Target, bacterial benzoylsuccinyl-CoA thiolase: MGGSTVANEQKTRVAAQEGWFVVDEKPRLIGLHDASSGSYFFPKDVSIVRAPGHAEAELKEVELSQTGKLWSYTTNHYQPPEPYVSPDPFVPYTVAAVELTKERMVVLGQLAAGVDPATLEVGQEMELVLGTLYEDDEHEYVVWNWRPTGAEAA

Starting nanobody, numbered sequentially along the chain: QVQLQESGGGLVQAGGSLRLSCAASGRTDSIGTMGWFRQAPGKEREFVTAIIWKRGHPNYADSVKGRFTISRDNAKNTAYLQMNSLKPEDTAVYYCAGSIYPFLGIKELYEYWGQGTQVTVSS

Predicted structure:
């Protein structure tokens, strides 16, 4: 199976980190499941997965839930301390920690572009989407992001 | 389990150059991003530069763009930071850092850290 790529209007999208998620209209994280303990793990090739307590039990790749509940988030700001006013707008990074209910596992990801961190509420439903990490002349390099599940009128 | 070991710090006059190295050992196949943060006395640790390991894509803080260059040597599992046109404001302890995630700039996601190497730029 080749890399996870999805063509769109301008550039081919490719995973910035291959093998951890599917680049698709419905992106999906790829984790590991230990049938003997019932535990799930992500990312799949983290050495922590092989720590004591998870012996040579067969770990199988599985697609993880595409939604979860916002557990916490952290925004990295470069603004100077008050009372200084920076003339340049900063580019904040917000990382959301989302708990996948089925897997009982928290998965970190960047907050999707265009989502205002001030509107986040712990416990709200989040969905997995792709976001651009960077691009060059030929490719758009994507990673998974989290965003609040889109609100349509009920 | 990744261990990081920095080298190459020291004292240099303004306008000079230094090259830092960071050798990774252990489960290096789990590294998604490697880079440097720095901390001046009385200040918070700040992002300097990082490279997405598998793709080789670098990213730089604005304060070092054009003066610093990050590179990698996959065979040696080593990242290099070439620091040119050094200024007294670059004086800090420089920490090599590694993350399993392919994210840039977010220090809370870096789980592996070196012990730090002092860089002092005199005027």
């Amino acid at each position: 199976m080749g890399g996870s790529t999805v063509a769109n209007e301008q550039k081919t999208r490719v995973a910035a980190q291959e093998g951890w998620f599917v680049v698709d209209e419905k992106p999906r994280l790829i984790g590991l499941h230990d049938a003997s303990s019932g535990s799930y793990f992500f990312p799949k090739d983290v050495s922590i997965v092989r720590a004591p307590g998870h012996a040579e039990a067969e770990l199988k790749e599985v697609e993880l839930s595409q939604t979860g509940k916002l557990w916490s988030y952290t925004t990295n700001h470069y603004q100077p301390p008050e009372p200084y006013v920076s003339p340049d707008p900063f580019v904040p990074y917000t990382v959301a920690a989302v708990e996948l209910t089925k897997e009982r596992m928290v998965v970190l990801g960047q907050l999707a572009a265009g989502v205002d961190p001030a509107t986040l509420e712990v416990g709200q439903e989040m969905e997995l989407v792709l976001g651009t990490l960077y691009e060059d002349d030929e490719h758009e390099y994507v990673v998974w992001n989290w965003r609040p599940t889109g609100a349509e009128a009920a | 389990q990744v261990q990081l070991q920095e080298s190459g710090g020291g004292l240099v006059q303004a306008g000079g150059s230094l090259r830092l190295s960071c050798a990774a050992s252990g489960r290096t196949d789990s590294i998604g991003t490697m880079g440097w943060f720095r901390q001046a006395p009385g200040k918070e640790r700040e992002f300097v530069t990082a490279i997405i390991w598998k793709r080789g894509h670098p990213n730089y803080a604005d304060s070092v763009k054009g003066r610093f260059t990050i590179s990698r040597d996959n065979a040696k599992n080593t990242a290099y930071l070439q620091m040119n046109s050094l200024k007294p404001e670059d004086t800090a302890v420089y920490y090599c850092a590694g993350s399993i995630y392919p994210f840039l700039g977010i220090k809370e996601l870096y789980e592996y850290w070196g012990q730090g190497t002092q860089v002092t730029v005199s005027s």

None of these binders was made or tested; all structures and binding effects are predictions.

## R55K/L109P

The predicted affinity of R55K/L109P declined from that of the starting design. In CDR2, Arg55 had formed a salt bridge with target Glu18, hydrogen-bonded to the Ala15 backbone and rested against Tyr141. In CDR3, Leu109 had touched target Val95. The variant could not be placed reliably, and either mutation may have been responsible.

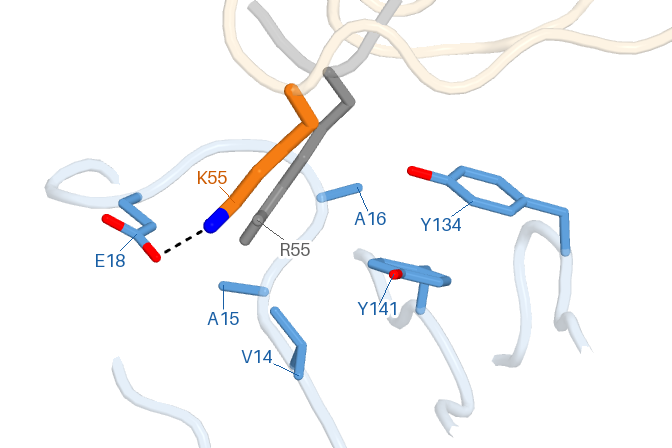
R55K near target Ala15, Glu18 and Tyr141, with the old side chain gray, the new one orange and target residues blue. In every panel, a dashed line is a polar contact in that particular model; the text counts only contacts that most of the models share.

## R55Y/H57Y

In predicted binding, R55Y/H57Y made the nanobody inferior to the starting design. Tyr57 kept histidine's contact with target Tyr134. Tyr55 lay against target Ala16 and Tyr141 but lacked arginine's polar bonds. Binder Lys54 took over the Glu18 salt bridge, apparently without compensating fully.

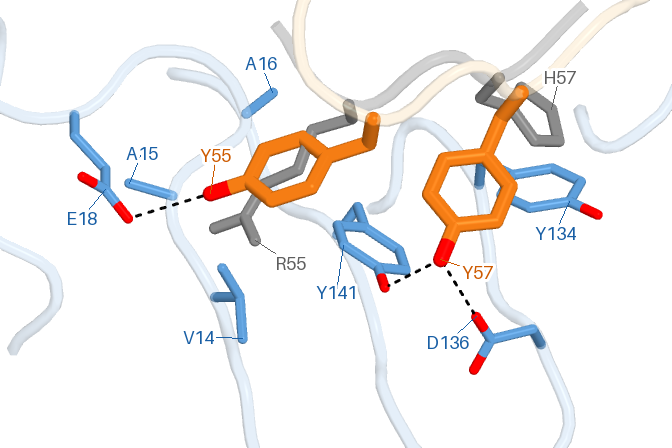
R55Y/H57Y beside target Glu18, Tyr134 and Tyr141.

## R27L/I52L/I100R/Y101E

The R27L/I52L/I100R/Y101E variant was predicted to bind far less tightly than the starting design. No dependable pose emerged. Ile100 had met target Pro43 and Val46, and Tyr101 target Leu108 and Trp144. Putting charges on these nonpolar surfaces probably outweighed any relief of repulsion between binder Arg27 and target Arg50.

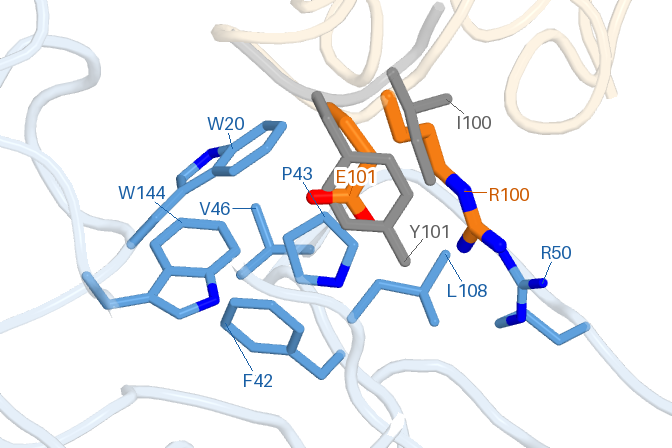
I100R/Y101E near target Pro43, Val46, Leu108 and Trp144.

## G32A/G105F

The binder was altered by G32A/G105F, and its predicted grip loosened. In CDR1, Ala32 gained packing against target Gln17 and Trp20. However, Phe105 found no stable partner, and glycine's backbone hydrogen bond to target Asn76 disappeared as the binder shifted.

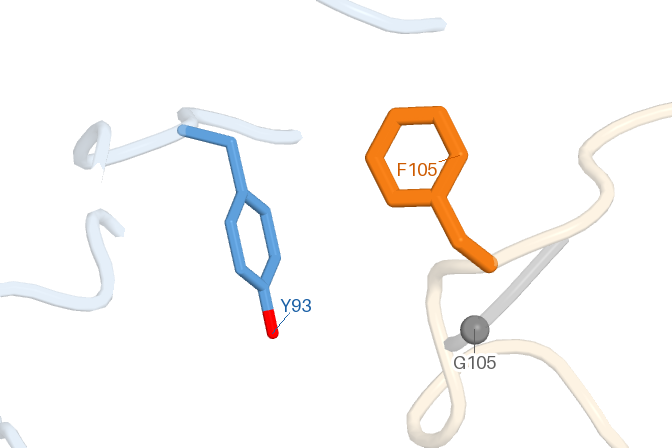
G105F beside target Tyr93.

## S30I/P102V/E108L/L109F

Introducing S30I/P102V/E108L/L109F improved predicted binding, making this variant the current lead. In a shifted pose, Val102 contacted target Ala16, Gln17 and Leu133 and formed a backbone hydrogen bond to Gln17, perhaps helped by the removal of proline's ring constraint. Binder Leu108 reached target Val95, whereas glutamate had only grazed Thr74. Phe109 extended beyond target Val95 to Leu108 and Gly109, while Ile30 stayed peripheral. Better nonpolar coverage of the target's strands plausibly helped, though no mutation was isolated.

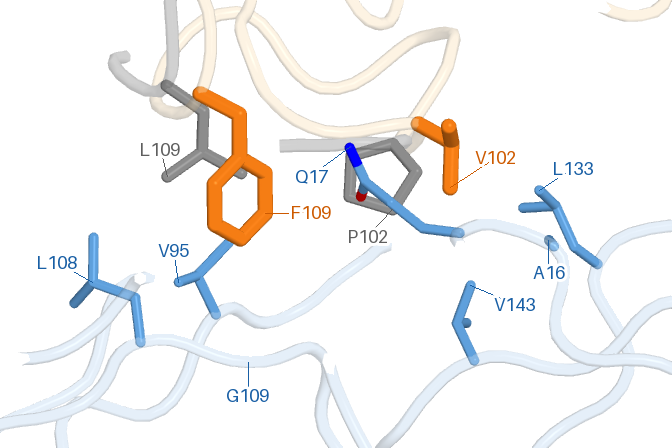
P102V/L109F among target Gln17, Val95, Leu108 and Leu133.

## I52R/L108V

Computed affinity for I52R/L108V fell below that of the current lead. Arg52 added target Leu133 to the existing Tyr134 contact, and the smaller Val108 still reached target Val95. The binder moved, however, and Arg55 lost its salt bridge to target Glu18, a possible cause of the decline.

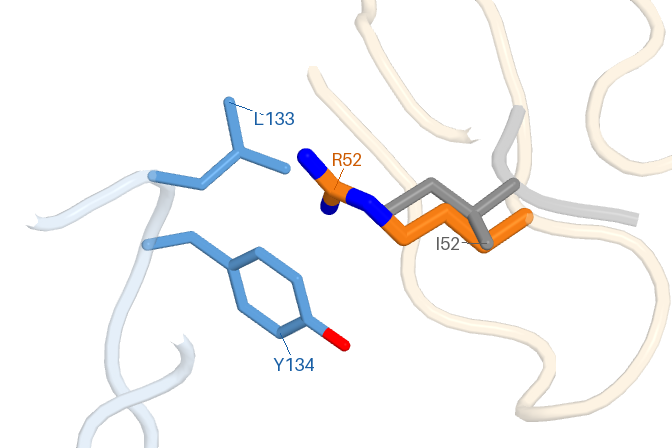
I52R against target Leu133 and Tyr134.

## R55V/I106F

For modelled binding, R55V/I106F left the binder inferior to the current lead. Val55 touched target Tyr134 and Tyr141 but had no charge to pair with Glu18. Ile106 had sat against target Tyr93 and Gln110, whereas the bulkier phenylalanine met Thr74 and Asn76. The altered pose also lacked Val102's hydrogen bond to target Gln17.

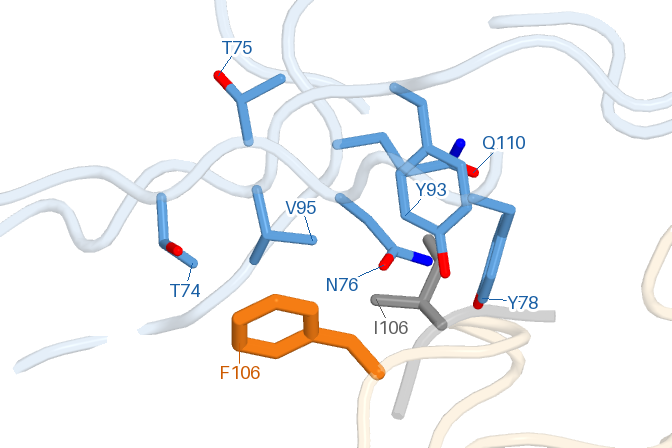
I106F among target Thr74, Asn76, Tyr93 and Gln110.

## R55V/H57Y/V102F/F103L

The R55V/H57Y/V102F/F103L complex was predicted to be much weaker than the current lead's. The mutations removed the charge facing target Glu18, added bulk beside Gln17 and took an aromatic ring away from Val143 and Trp144. Without a trustworthy pose, these remained only candidate explanations.

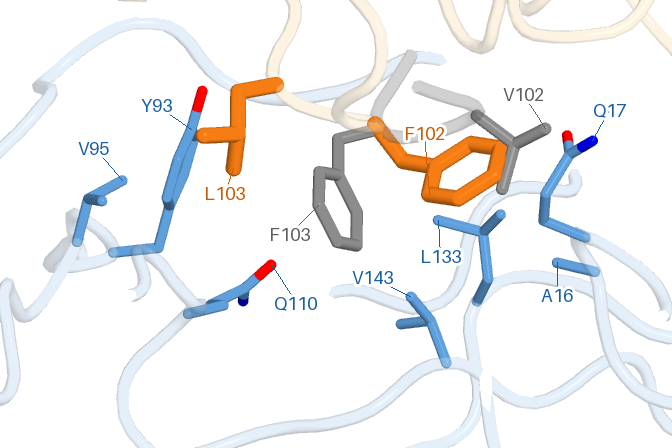
V102F/F103L near target Gln17, Leu133 and Val143.

## I52L/H57Y/Y101F/V102I

With I52L/H57Y/Y101F/V102I, the binder's computed grip loosened greatly. Positions 52 and 57 had both contacted target Tyr134. Tyr101, against target Trp20 and Trp144, lost only its hydroxyl, and Val102 grew by one carbon. The variant had no reliable placement, so contacts could not explain why such modest changes cost so much.

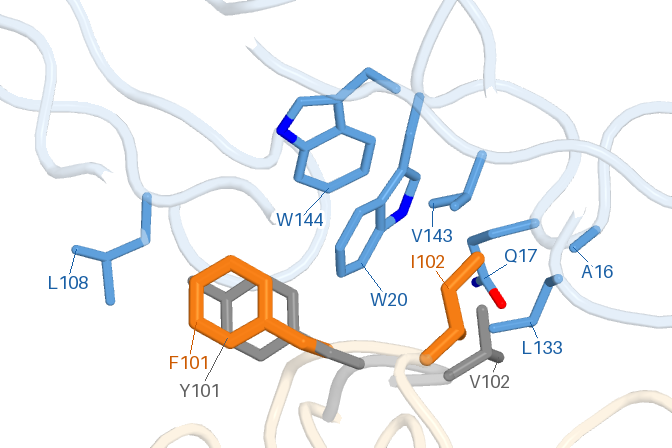
Y101F/V102I near target Gln17, Trp20 and Trp144.

## G105R/K107E

Introducing G105R/K107E gave an improvement in predicted binding, and both mutations were carried forward. These CDR3 positions only brushed target Tyr93, before and after. Elsewhere, binder Leu104 gained packing against target Leu133, while binder Asp62 approached the like-charged target Asp88. The contacts did not clearly account for the gain.

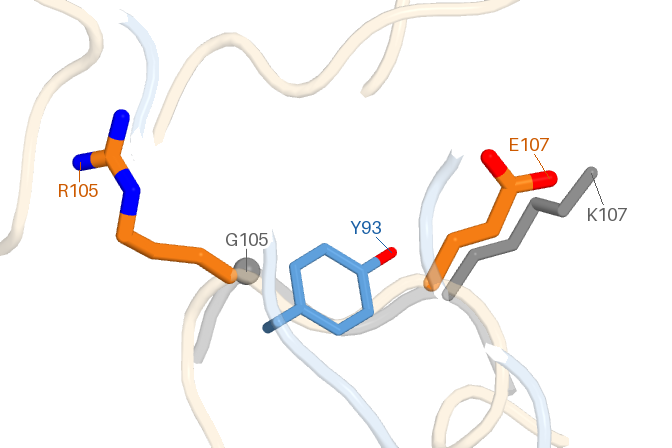
G105R/K107E beside target Tyr93.

## G32D/I52L

Predicted affinity rose with G32D/I52L, which became the current lead. Glycine had scarcely reached target Gln17, whereas Asp32 hydrogen-bonded to it, although Val102's bond to that residue was lost. Leu52 preserved the contact with target Tyr134. A carboxylate is a good hydrogen-bond acceptor and may have supplied the benefit, but the two mutations were not separated.

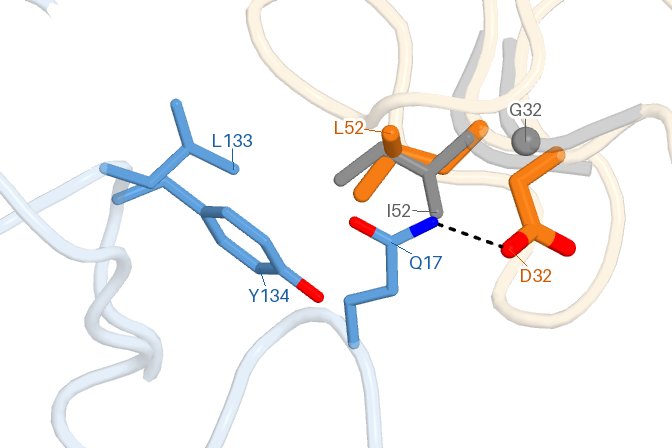
G32D/I52L with target Gln17, Leu133 and Tyr134.

## H57V/V102D/I106Y/F109I

In expected binding, H57V/V102D/I106Y/F109I was far inferior to the current lead. Its pose was unresolved. Asp102 put a charge where valine had met target Ala16 and Leu133, and Ile109 removed the ring covering target Val95, Leu108 and Gly109. Either could have hurt, as could the accompanying mutations.

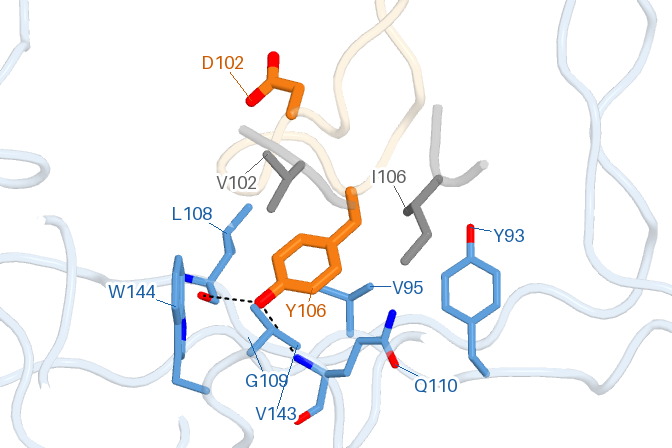
V102D/I106Y with target Tyr93, Gln110 and Val143.

## R27Q/F109Y

The R27Q/F109Y variant was modelled as binding far less tightly than the current lead. Gln27 largely gave up arginine's packing against target Val49. Tyr109 retained phenylalanine's contacts and added a hydrogen bond to the target Gly109 backbone, while Phe103 lost touch with target Gln110. Burying a hydroxyl may have cost more than the bond returned, but the contacts did not explain so large a drop.

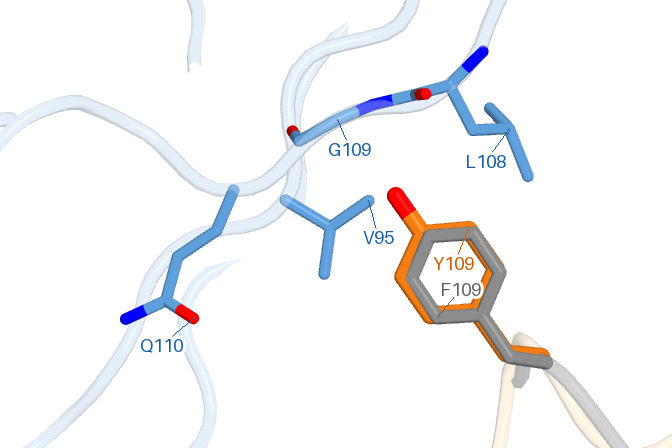
F109Y against target Val95, Leu108 and Gly109.

## Y101T/F103Y/L108F/F109Y

The binder was altered by Y101T/F103Y/L108F/F109Y, and its predicted hold weakened sharply. The small Thr101 kept target Trp20 but lost Pro43 and Trp144. Tyr103 hydrogen-bonded to target Asn145 and the backbones of Gln110 and Trp144, and Tyr109 to the target Leu108 backbone. The pose shifted, and Arg55 lost its bridge to target Glu18. The new hydrogen bonds apparently could not offset that rearrangement.

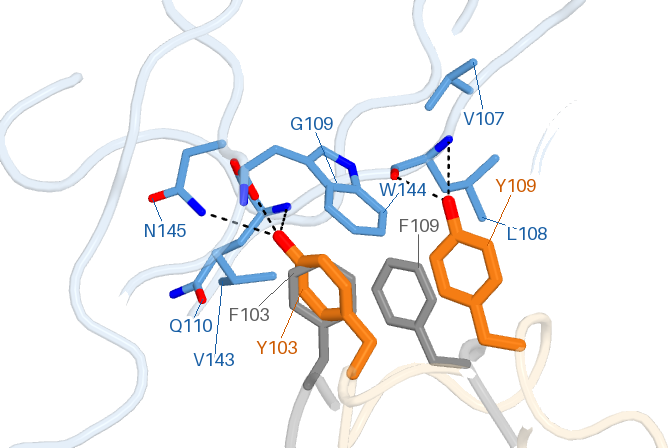
F103Y/F109Y near target Leu108, Gln110, Trp144 and Asn145.

## D32P/I106L

Introducing D32P/I106L brought a steep decline in computed binding. Proline removed the carboxylate beside target Gln17 and may have distorted CDR1, while leucine changed the branching of the side chain facing target Tyr93 and Gln110. No credible pose was available to distinguish the effects.

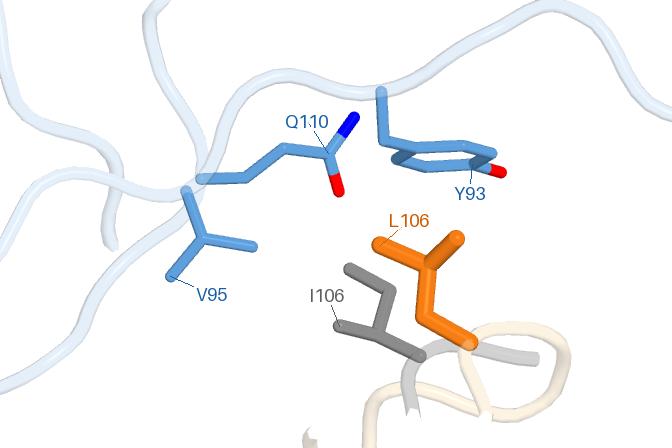
I106L near target Tyr93, Val95 and Gln110.

## H57K/Y101N

Predicted affinity for H57K/Y101N fell far below that of the current lead. His57 had leaned on target Tyr134, and Tyr101 on target Trp20, Pro43 and Trp144. Replacing both rings with polar, nonaromatic side chains probably sacrificed that packing, though the variant's placement was uncertain.

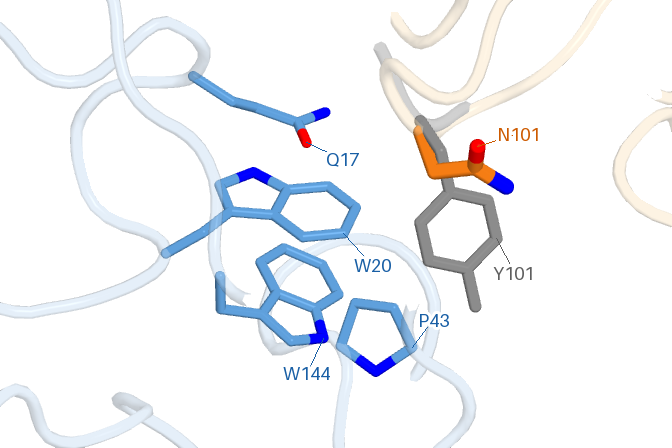
Y101N, overlaid on the earlier design's pose, near target Trp20, Pro43 and Trp144.

## The resulting design

The best design carried S30I/G32D/I52L/P102V/G105R/K107E/E108L/L109F. It had a confidently modelled interface and was predicted to bind far better than the starting nanobody.

Final sequence: QVQLQESGGGLVQAGGSLRLSCAASGRTDIIDTMGWFRQAPGKEREFVTAILWKRGHPNYADSVKGRFTISRDNAKNTAYLQMNSLKPEDTAVYYCAGSIYVFLRIELFYEYWGQGTQVTVSS

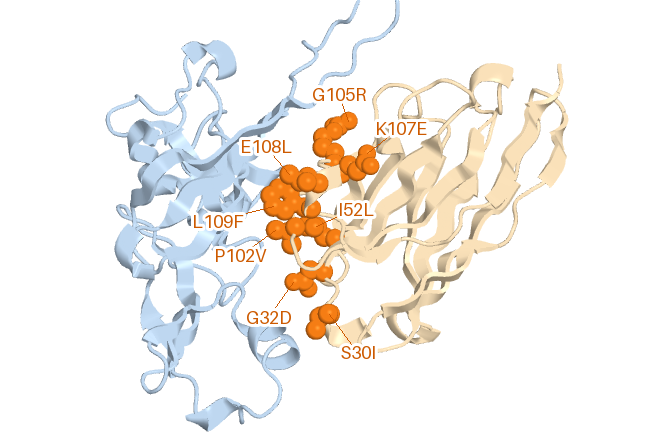
The final complex, with the target pale blue, the binder pale orange and side chains that differ from the start as orange spheres.

The predictions favored a largely hydrophobic CDR3. Ile100 and the aromatic Tyr101 covered target Trp20, Tyr101 and Phe103 met target Trp144, and Val102 and Leu104 contacted target Leu133. Ile106 sat against target Tyr93 and Gln110, while binder Leu108 and Phe109 covered target Val95. Around this core, the favored arrangement had an acceptor, Asp32, for target Gln17, the long cationic Arg55 for target Glu18, and Leu52 and His57 against target Tyr134. Binder Arg105 and Glu107 helped as a pair, for unclear reasons.

Because mutations always came in combination, advice on single positions remains an inference. The predictions disfavored variants that replaced Arg55, His57, Tyr101 or Ile106, put charge at binder positions 100 to 102, or exchanged Phe103 or Phe109 for tyrosine, even when that added hydrogen bonds.